Computed substitutions in a minibinder against a DUF2694 domain-containing protein

The target is a DUF2694 domain-containing protein from Mycobacterium sp.

Target sequence: MQTQTESPTYVESSRDGAVMVEIDSDGLVQRVQIEPEVNAEWTAEVLAERLFHLYTLAVMRARCDHLKRMNEAGADLPPSDAWPSQEQVAAYRARWVTF

Starting 81-residue minibinder, the first incumbent: MTEEELRRLLEELADGVDSRIVDEIIDAARQTDDPREAMRAFAEAIIRNPEDAEVILRFFSVYFRNRDDSWRLPRELAREA

Predicted structure:
Amino acid sequence: MQTQTESPTYVESSRDGAVMVEIDSDGLVQRVQIEPEVNAEWTAEVLAERLFHLYTLAVMRARCDHLKRMNEAGADLPPSDAWPSQEQVAAYRARWVTF
Amino acid sequence: MTEEELRRLLEELADGVDSRIVDEIIDAARQTDDPREAMRAFAEAIIRNPEDAEVILRFFSVYFRNRDDSWRLPRELAREA
Repeated sequence: MQTQTESPTYVESSRDGAVMVEIDSDGLVQRVQIEPEVNAEWTAEVLAERLFHLYTLAVMRARCDHLKRMNEAGADLPPSDAWPSQEQVAAYRARWVTF
Repeated sequence: MTEEELRRLLEELADGVDSRIVDEIIDAARQTDDPREAMRAFAEAIIRNPEDAEVILRFFSVYFRNRDDSWRLPRELAREA
């Protein structure tokens, strides 16, 4: 069978699973899951920070994969701010996505 | 992005969403050029309207994509990492 995902999605979630964001390869949000206790227990400030960093990390992963695909096709492009390396993705996760 | 440009984009996507949510987001987003700060308005809307969380965050992703320099802040935060 020749099934494969032609348009991958990128999922990021908090460690307890209370918040999940899924984007397509263009950075458009496809799915969001927010557990009911978030509404009752989280401030807008905390939710905003966590959503922003989950979303940004997902976009960085999508851009990292895109750079990899361009280089596999022969583009020979170095990592940059708009086209992060895997190391830059990991550093962002370690610095900002600590929840 | 100007308030009118943001409103137009959100109204295009707002079919079936309470216009007060759109107005609230536009008013708050107009006060900052920083998408990290703008996310607070989206988060406030999600907390008040949890059943609309998916469409509200999709609005954020459209807002983010349509900024003049959508990668400026992520570049700065990545450098801090």

Every structure and every verdict on binding here is computed, a forecast of interface quality that no experiment has tested.

The first mutant carries A43I and E54K, in the binder's third and fourth helices, F64I at the end of the fourth, and W71D in the loop beyond. In the incumbent, Ala43 lies against target Ala44, Leu47 and Ala48, Glu54 against target Arg31 and Val32, Phe64 against target Tyr55, and Trp71 against target Val59 and Arg63. Carrying these four substitutions, the binder is predicted to be much weaker than the incumbent, which stays. The modelled pose is too uncertain for new contacts to be read. One likely contributor is E54K, which sets a positive charge beside the positive Arg31.

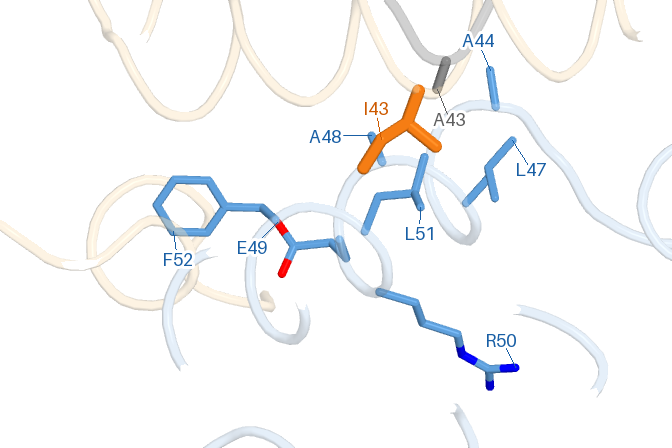
A43I, with the old side chain gray, the new one orange and target residues including Ala44, Leu47 and Ala48 blue, the variant laid onto the earlier design's pose. In every panel, a dashed line is a polar contact in that particular model; the text counts only contacts that most of the models share.

The next mutant combines R40A in the third helix with F64P in the fourth. Arg40 forms a salt bridge with target Glu45, and Phe64 packs against target Tyr55. Relative to the incumbent, R40A and F64P make a binder that is predicted to be poorer, and the incumbent is kept. Ala40 only grazes target Ala48 and Pro64 has no lasting contact, although binder Pro35 and Leu73 now reach target Phe52 and Tyr92. Proline fits poorly within a helix, which may account for part of the loss.

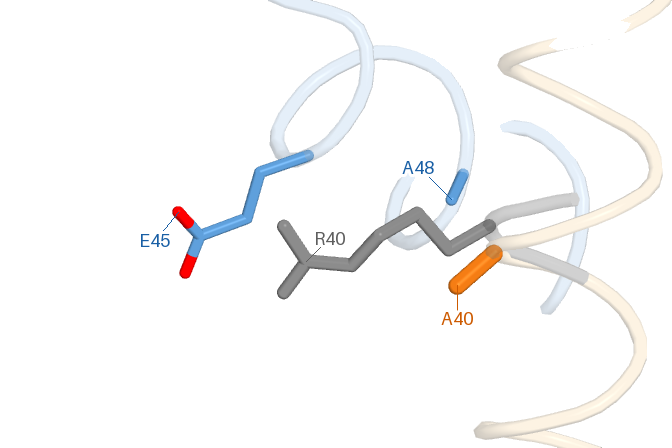
R40A beside target Glu45 and Ala48.

E44V and F60V follow, in the third and fourth helices. Glu44 rests on target Ala44, while Phe60 packs against target Phe52 and Tyr55. For this pair the predicted affinity is sharply down, and neither substitution is carried forward. Val44 makes only slight contact with Ala44, and Val60 holds nothing on the target. Valine is much smaller than phenylalanine, which probably explains the lost contact at position 60, if not necessarily the whole outcome.

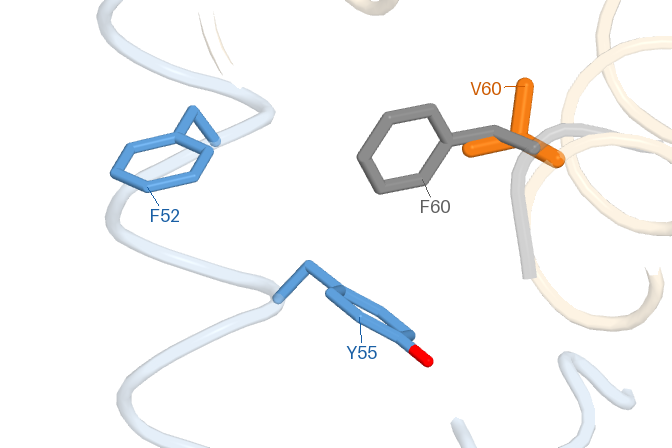
F60V beside target Phe52 and Tyr55.

Another mutant carries R36Y, M39I and I46M in the third helix and R79Y in the fifth. Arg36 pairs with target Glu49 and packs on Phe52; Met39 covers target Ala48, Leu51 and Phe52; Ile46 touches target Leu47; Arg79 has no steady contact. Following these substitutions, the complex shows essentially unchanged predicted binding, and the incumbent remains. Tyr36 loses its partners and Ile39 keeps only Phe52, but Met46 now packs against Ala48, Leu51 and Phe52. The long, nonpolar methionine may compensate for what its neighbours give up.

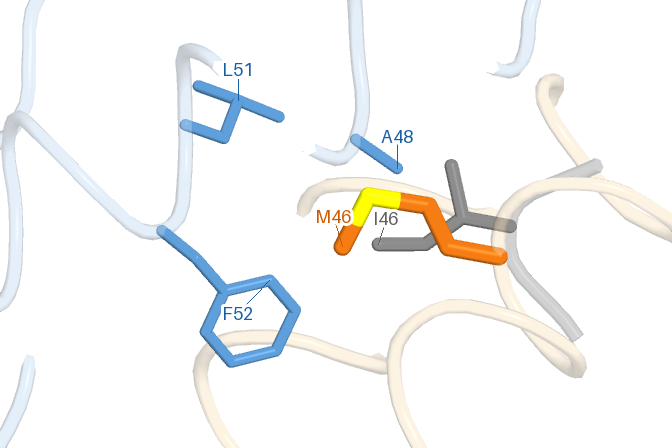
I46M beside target Ala48, Leu51 and Phe52, the old binder laid onto the new pose.

In the next mutant, E44D lies in the third helix, P50Q in the loop after it, A53W in the fourth helix and L73S in a later loop. Glu44 packs on target Ala44 and Pro50 on target Asn39; Ala53 just brushes target Val32 and Ile34, and Leu73 has no steady partner. Introduced together, E44D, P50Q, A53W and L73S give a predicted affinity that is badly compromised, so the incumbent stands. No trustworthy pose emerges from which to read contacts. Tryptophan is far larger than alanine and may not fit at position 53.

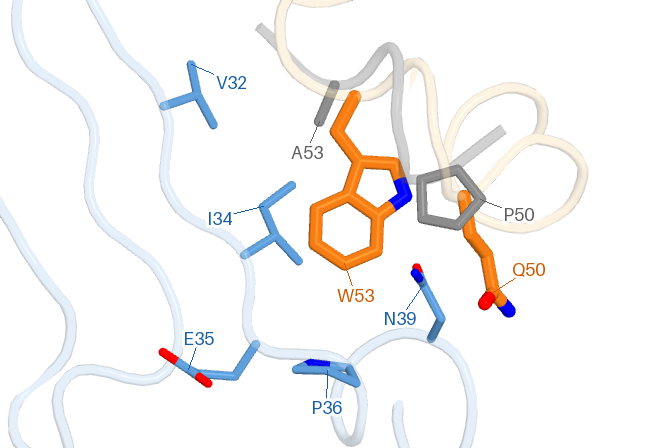
A53W and P50Q near target Val32, Ile34 and Asn39.

L57K and F60L, both in the fourth helix, are then combined with R65Y and A81E in loops. Leu57 sits among target Val21, Val29, Val32 and Leu51, and Phe60 against Phe52 and Tyr55; Arg65 and Ala81 make only marginal contacts. Carrying these substitutions, the binder is probably much weaker than the incumbent by prediction, and none is retained. The pose shifts: Lys57 lies on target Ile34, Leu60 scarcely meets Val32 and Leu51, and Tyr65 packs on target Leu28. A charged lysine is likely a poor match for the nonpolar surroundings Leu57 occupied.

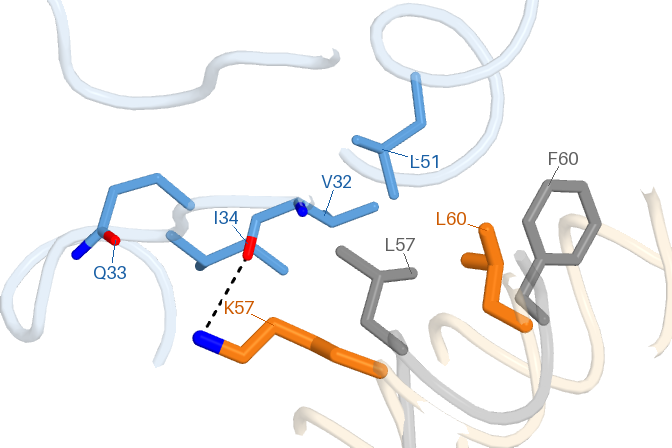
L57K and F60L near target Val32, Ile34 and Leu51, the old binder laid onto the new pose.

The following mutant has R36V, M39W and R40Y in the third helix and L73I in a loop. Arg36 and Arg40 form salt bridges with target Glu49 and Glu45 respectively, Met39 packs on Ala48, Leu51 and Phe52, and Leu73 lacks a steady contact. Relative to the incumbent, the four make a predicted binder that is far poorer, and the incumbent is unchanged. The pose moves again. Val36 contacts nothing steadily, Trp39 keeps Leu51 and Phe52, Tyr40 packs on Glu45 and Ala48, and Ile73 grazes target Thr56. The bulk of tryptophan at position 39 may help to displace the helix.

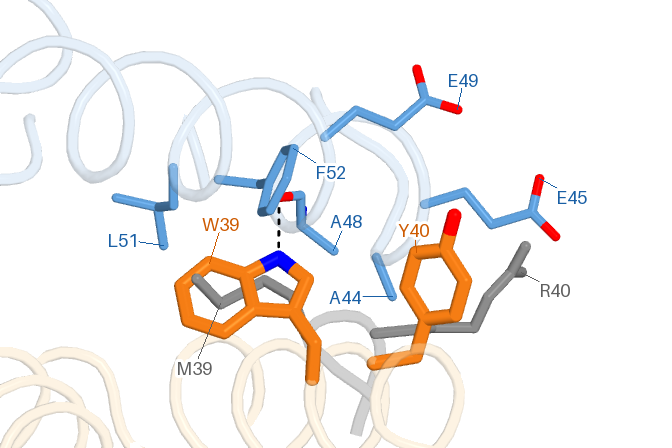
M39W and R40Y near target Glu45, Ala48, Leu51 and Phe52.

R58K in the fourth helix is paired with A78Y in the fifth. The side chain of Arg58 hydrogen-bonds to the backbone of target Val29; Ala78 has no steady contact. The predicted affinity is flat for R58K with A78Y, and the incumbent stays. Lys58 gives up the hydrogen bond but packs on target Val29 and Gln30, while Tyr78 reaches target Gln88. Lysine is also long and positively charged, which may be why the exchange is tolerated.

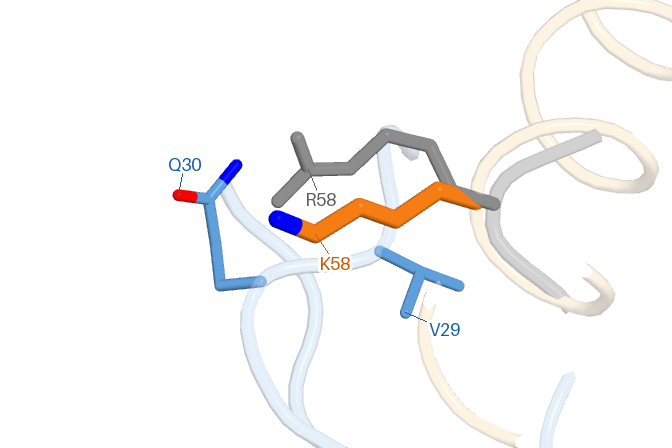
R58K beside target Val29 and Gln30.

A further mutant carries Q31R in the second helix, A41G in the third, V62R in the fourth and R67Q in the loop after it. Of the original residues only Val62 meets the target, lightly, at Leu28. Following these substitutions, the complex shows improved predicted binding, and all four pass into the new incumbent. Arg62 packs more fully on Leu28, Arg58 now packs on Val29, and the backbones of binder Leu73 and target Asp81 hydrogen-bond, whereas Arg40 leaves Glu45 and Phe64 leaves Tyr55. These mixed changes do not clearly explain the gain, nor can it be assigned to one substitution.

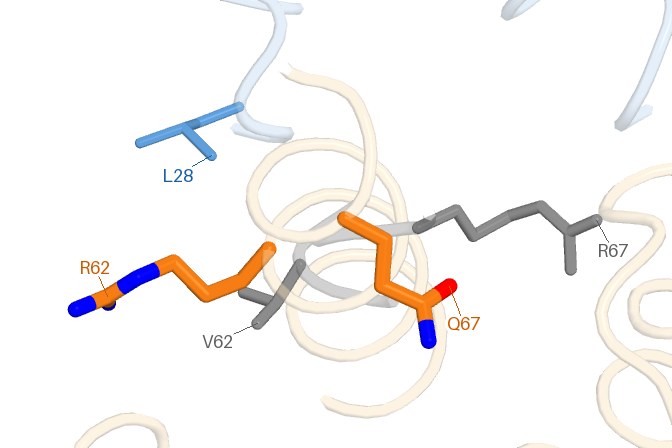
V62R and R67Q near target Leu28.

From this design, a mutant takes R36Y and I47T in the third helix, R58F in the fourth and W71A in the loop. Arg36 pairs with target Glu49, Ile47 packs on Ala44 and Leu47, Arg58 on Val29, and Trp71 on Val59 and Met60. Introduced together, R36Y, I47T, R58F and W71A give a predicted affinity that is compromised, and they are dropped. Tyr36 retains only Phe52, Thr47 barely meets its neighbours, Phe58 turns to Leu28, and Ala71 touches nothing steadily. Threonine is smaller and more polar than isoleucine, so it probably suits the nonpolar patch less well.

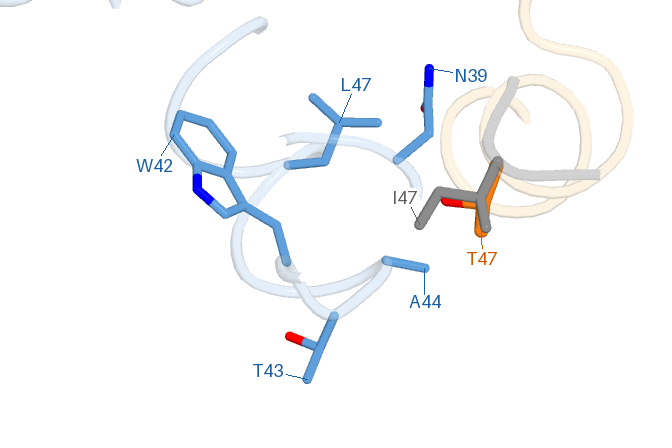
I47T near target Asn39, Ala44 and Leu47.

E54Q and L57K come next, both in the fourth helix. Glu54 packs on target Arg31 and Val32, and Leu57 on target Val29, Val32 and Leu51. Carrying this pair, the binder is predicted to be much weaker than the incumbent, which is retained. Contacts cannot be read with confidence. Together the substitutions remove a negative charge beside Arg31 and place a positive one among nonpolar residues, a plausible source of the loss.

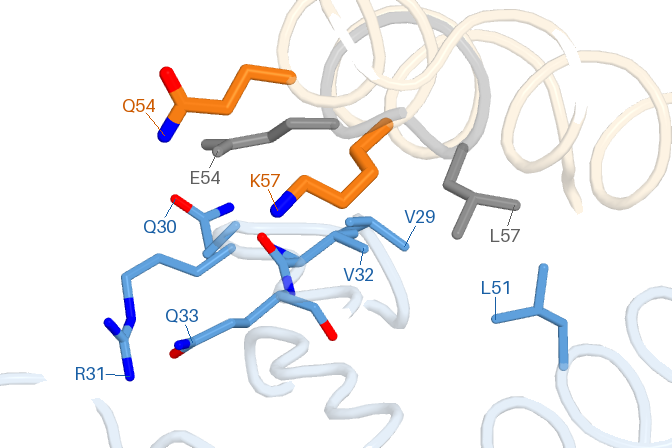
L57K and E54Q near target Arg31, Val32 and Leu51, the variant laid onto the earlier design's pose.

The next mutant joins D33G, W71P and A81Q in loops with L77A in the fifth helix. Trp71 packs on target Val59 and Met60, and Leu77 on target Ala91 and Tyr92; Asp33 and Ala81 are without steady contacts. Relative to the incumbent, these substitutions make a predicted binder that is about equivalent, and the incumbent holds its place. None of the four new residues contacts the target steadily, and contacts at binder Arg58, Arg72 and Leu73 also disappear. The contacts do not explain why so much can be lost at so little predicted cost.

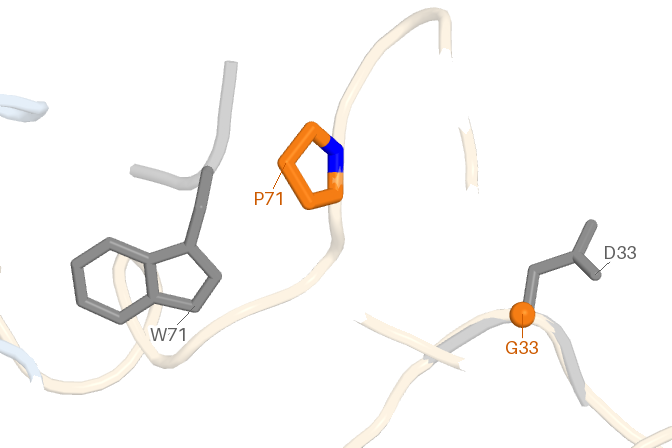
W71P and D33G, the old binder laid onto the new pose, with no target residue close enough to be drawn.

R36L and I46L alter the third helix alone. Arg36 forms its salt bridge with target Glu49 and packs on Phe52, and Ile46 packs on Leu47. The predicted affinity is down for R36L with I46L, and neither is kept. Leu36 still packs on Glu49 and Phe52, Leu46 stays on Leu47, and Arg40 picks up a salt bridge with Glu49, but Met39 leaves Phe52. Losing the charge at position 36 may contribute, though R36Y in the earlier, roughly neutral mutant shows that this loss need not be costly.

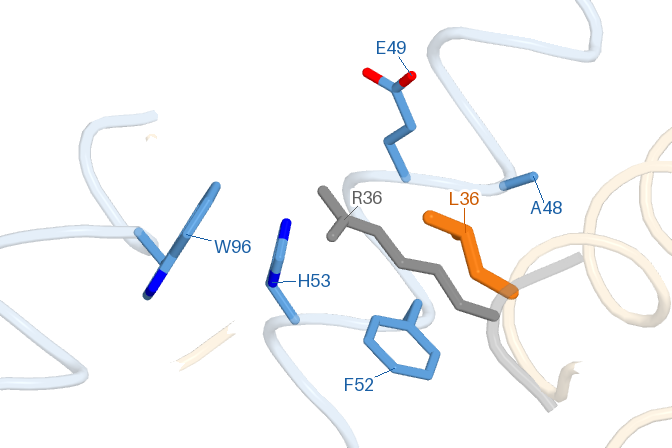
R36L near target Glu49 and Phe52.

L10V in the first helix is combined with F60H in the fourth. Leu10 has no steady contact with the target, while Phe60 packs on Tyr55. Following both substitutions, the complex shows improved predicted binding, and L10V and F60H enter the new incumbent. Neither Val10 nor His60 makes a steady contact, and binder Arg40 and Ser61 each lose one. The contacts therefore do not explain the gain, which the two substitutions share.

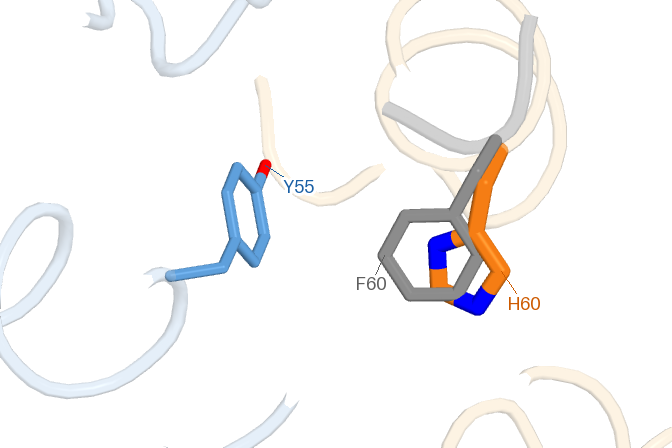
F60H beside target Tyr55.

The following mutant has R40F in the third helix, P50I in the next loop, E54L in the fourth helix and E80Y in the fifth. Arg40 now only grazes target Ala44 and Ala48, Pro50 packs on Asn39, and Glu80 brushes target Arg95 and Trp96. Glu54 packs on Arg31 and Val32, its side chain hydrogen-bonding to the backbone of Val32. Introduced together, these four give a predicted affinity that is severely compromised, and the incumbent stays. Phe40 packs on Glu45, Ala48 and Glu49, Ile50 on Ile34 and Asn39, and Leu54 on Val32 alone; Tyr80 barely touches Gln88. Leucine can supply neither the charge nor the hydrogen bond of Glu54, a likely part of the loss.

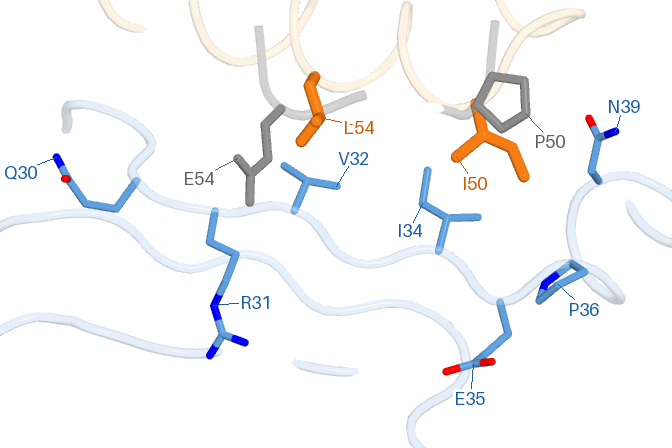
E54L and P50I near target Arg31, Val32, Ile34 and Asn39.

R62N at the fourth helix is paired with D68E in the loop beyond. Arg62 lightly touches target Leu28, and the backbone of Asp68 hydrogen-bonds to target Arg63. Carrying R62N and D68E, the binder is probably weaker than the incumbent by prediction, and the incumbent is kept. Asn62 packs on Leu28 and Arg36 gains a hydrogen bond to target His53, but Glu68 loses its contact and Arg58 leaves Leu28. Glutamate keeps the charge of aspartate but is longer, which may disturb the loop.

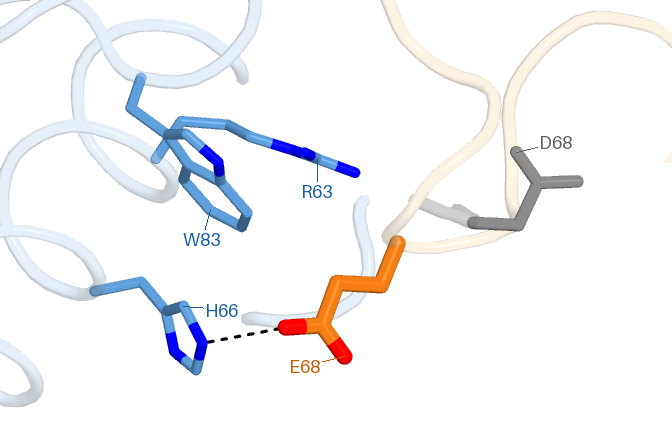
D68E near target Arg63, His66 and Trp83.

The best design overall is therefore the one carrying L10V, Q31R, A41G, F60H, V62R and R67Q, predicted to bind better than the starting binder.

Final design: MTEEELRRLVEELADGVDSRIVDEIIDAARRTDDPREAMRGFAEAIIRNPEDAEVILRFHSRYFRNQDDSWRLPRELAREA

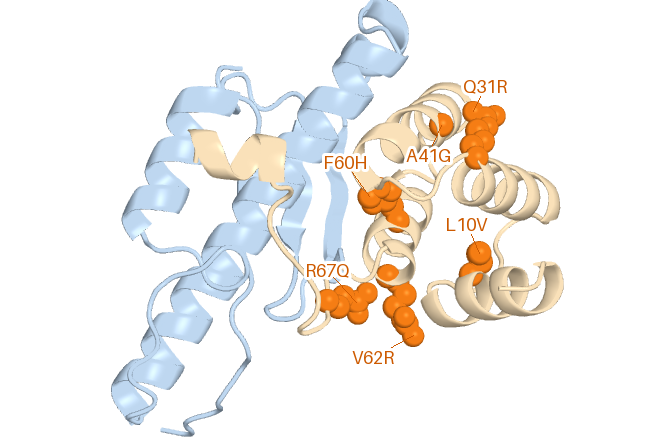
The whole final complex, target pale blue and binder pale orange, with the side chains that differ from the start as orange spheres.

The predictions favor a binder whose third helix lays a mostly nonpolar face on the target. Met39, Ala43, Ile46 and Ile47 cover target Ala44, Leu47, Ala48, Leu51 and Phe52. Position 46 also accepts methionine in a roughly neutral mutant, while threonine at 47 and tryptophan at 39 appear only in weaker ones. Arg36 adds a salt bridge with target Glu49, but its replacements give mixed results, so the charge looks useful rather than essential.

The fourth helix appears more demanding. Position 54 seems to want glutamate beside target Arg31 and Val32: lysine, glutamine and leucine all occur in much weaker predicted mutants, though always with other substitutions. Position 57 calls for a nonpolar side chain among target Val29, Val32 and Leu51, and both mutants with lysine there fare far worse. Position 58 suits a long, positive side chain that can lie along Val29; lysine is tolerated beside A78Y, whereas phenylalanine comes in a weaker combination. At position 60, histidine belongs to an improved pair, while valine and leucine belong to much weaker groups, for reasons the contacts leave open.

It seems prudent to avoid tryptophan at position 53 and proline at position 64, though neither was tested alone. Contacts from Trp71 and Leu77 recur in the best design, yet losing both together costs little by prediction. The favored priorities are thus a nonpolar third helix, Glu54 and Leu57 kept intact, and a long positive residue at position 58.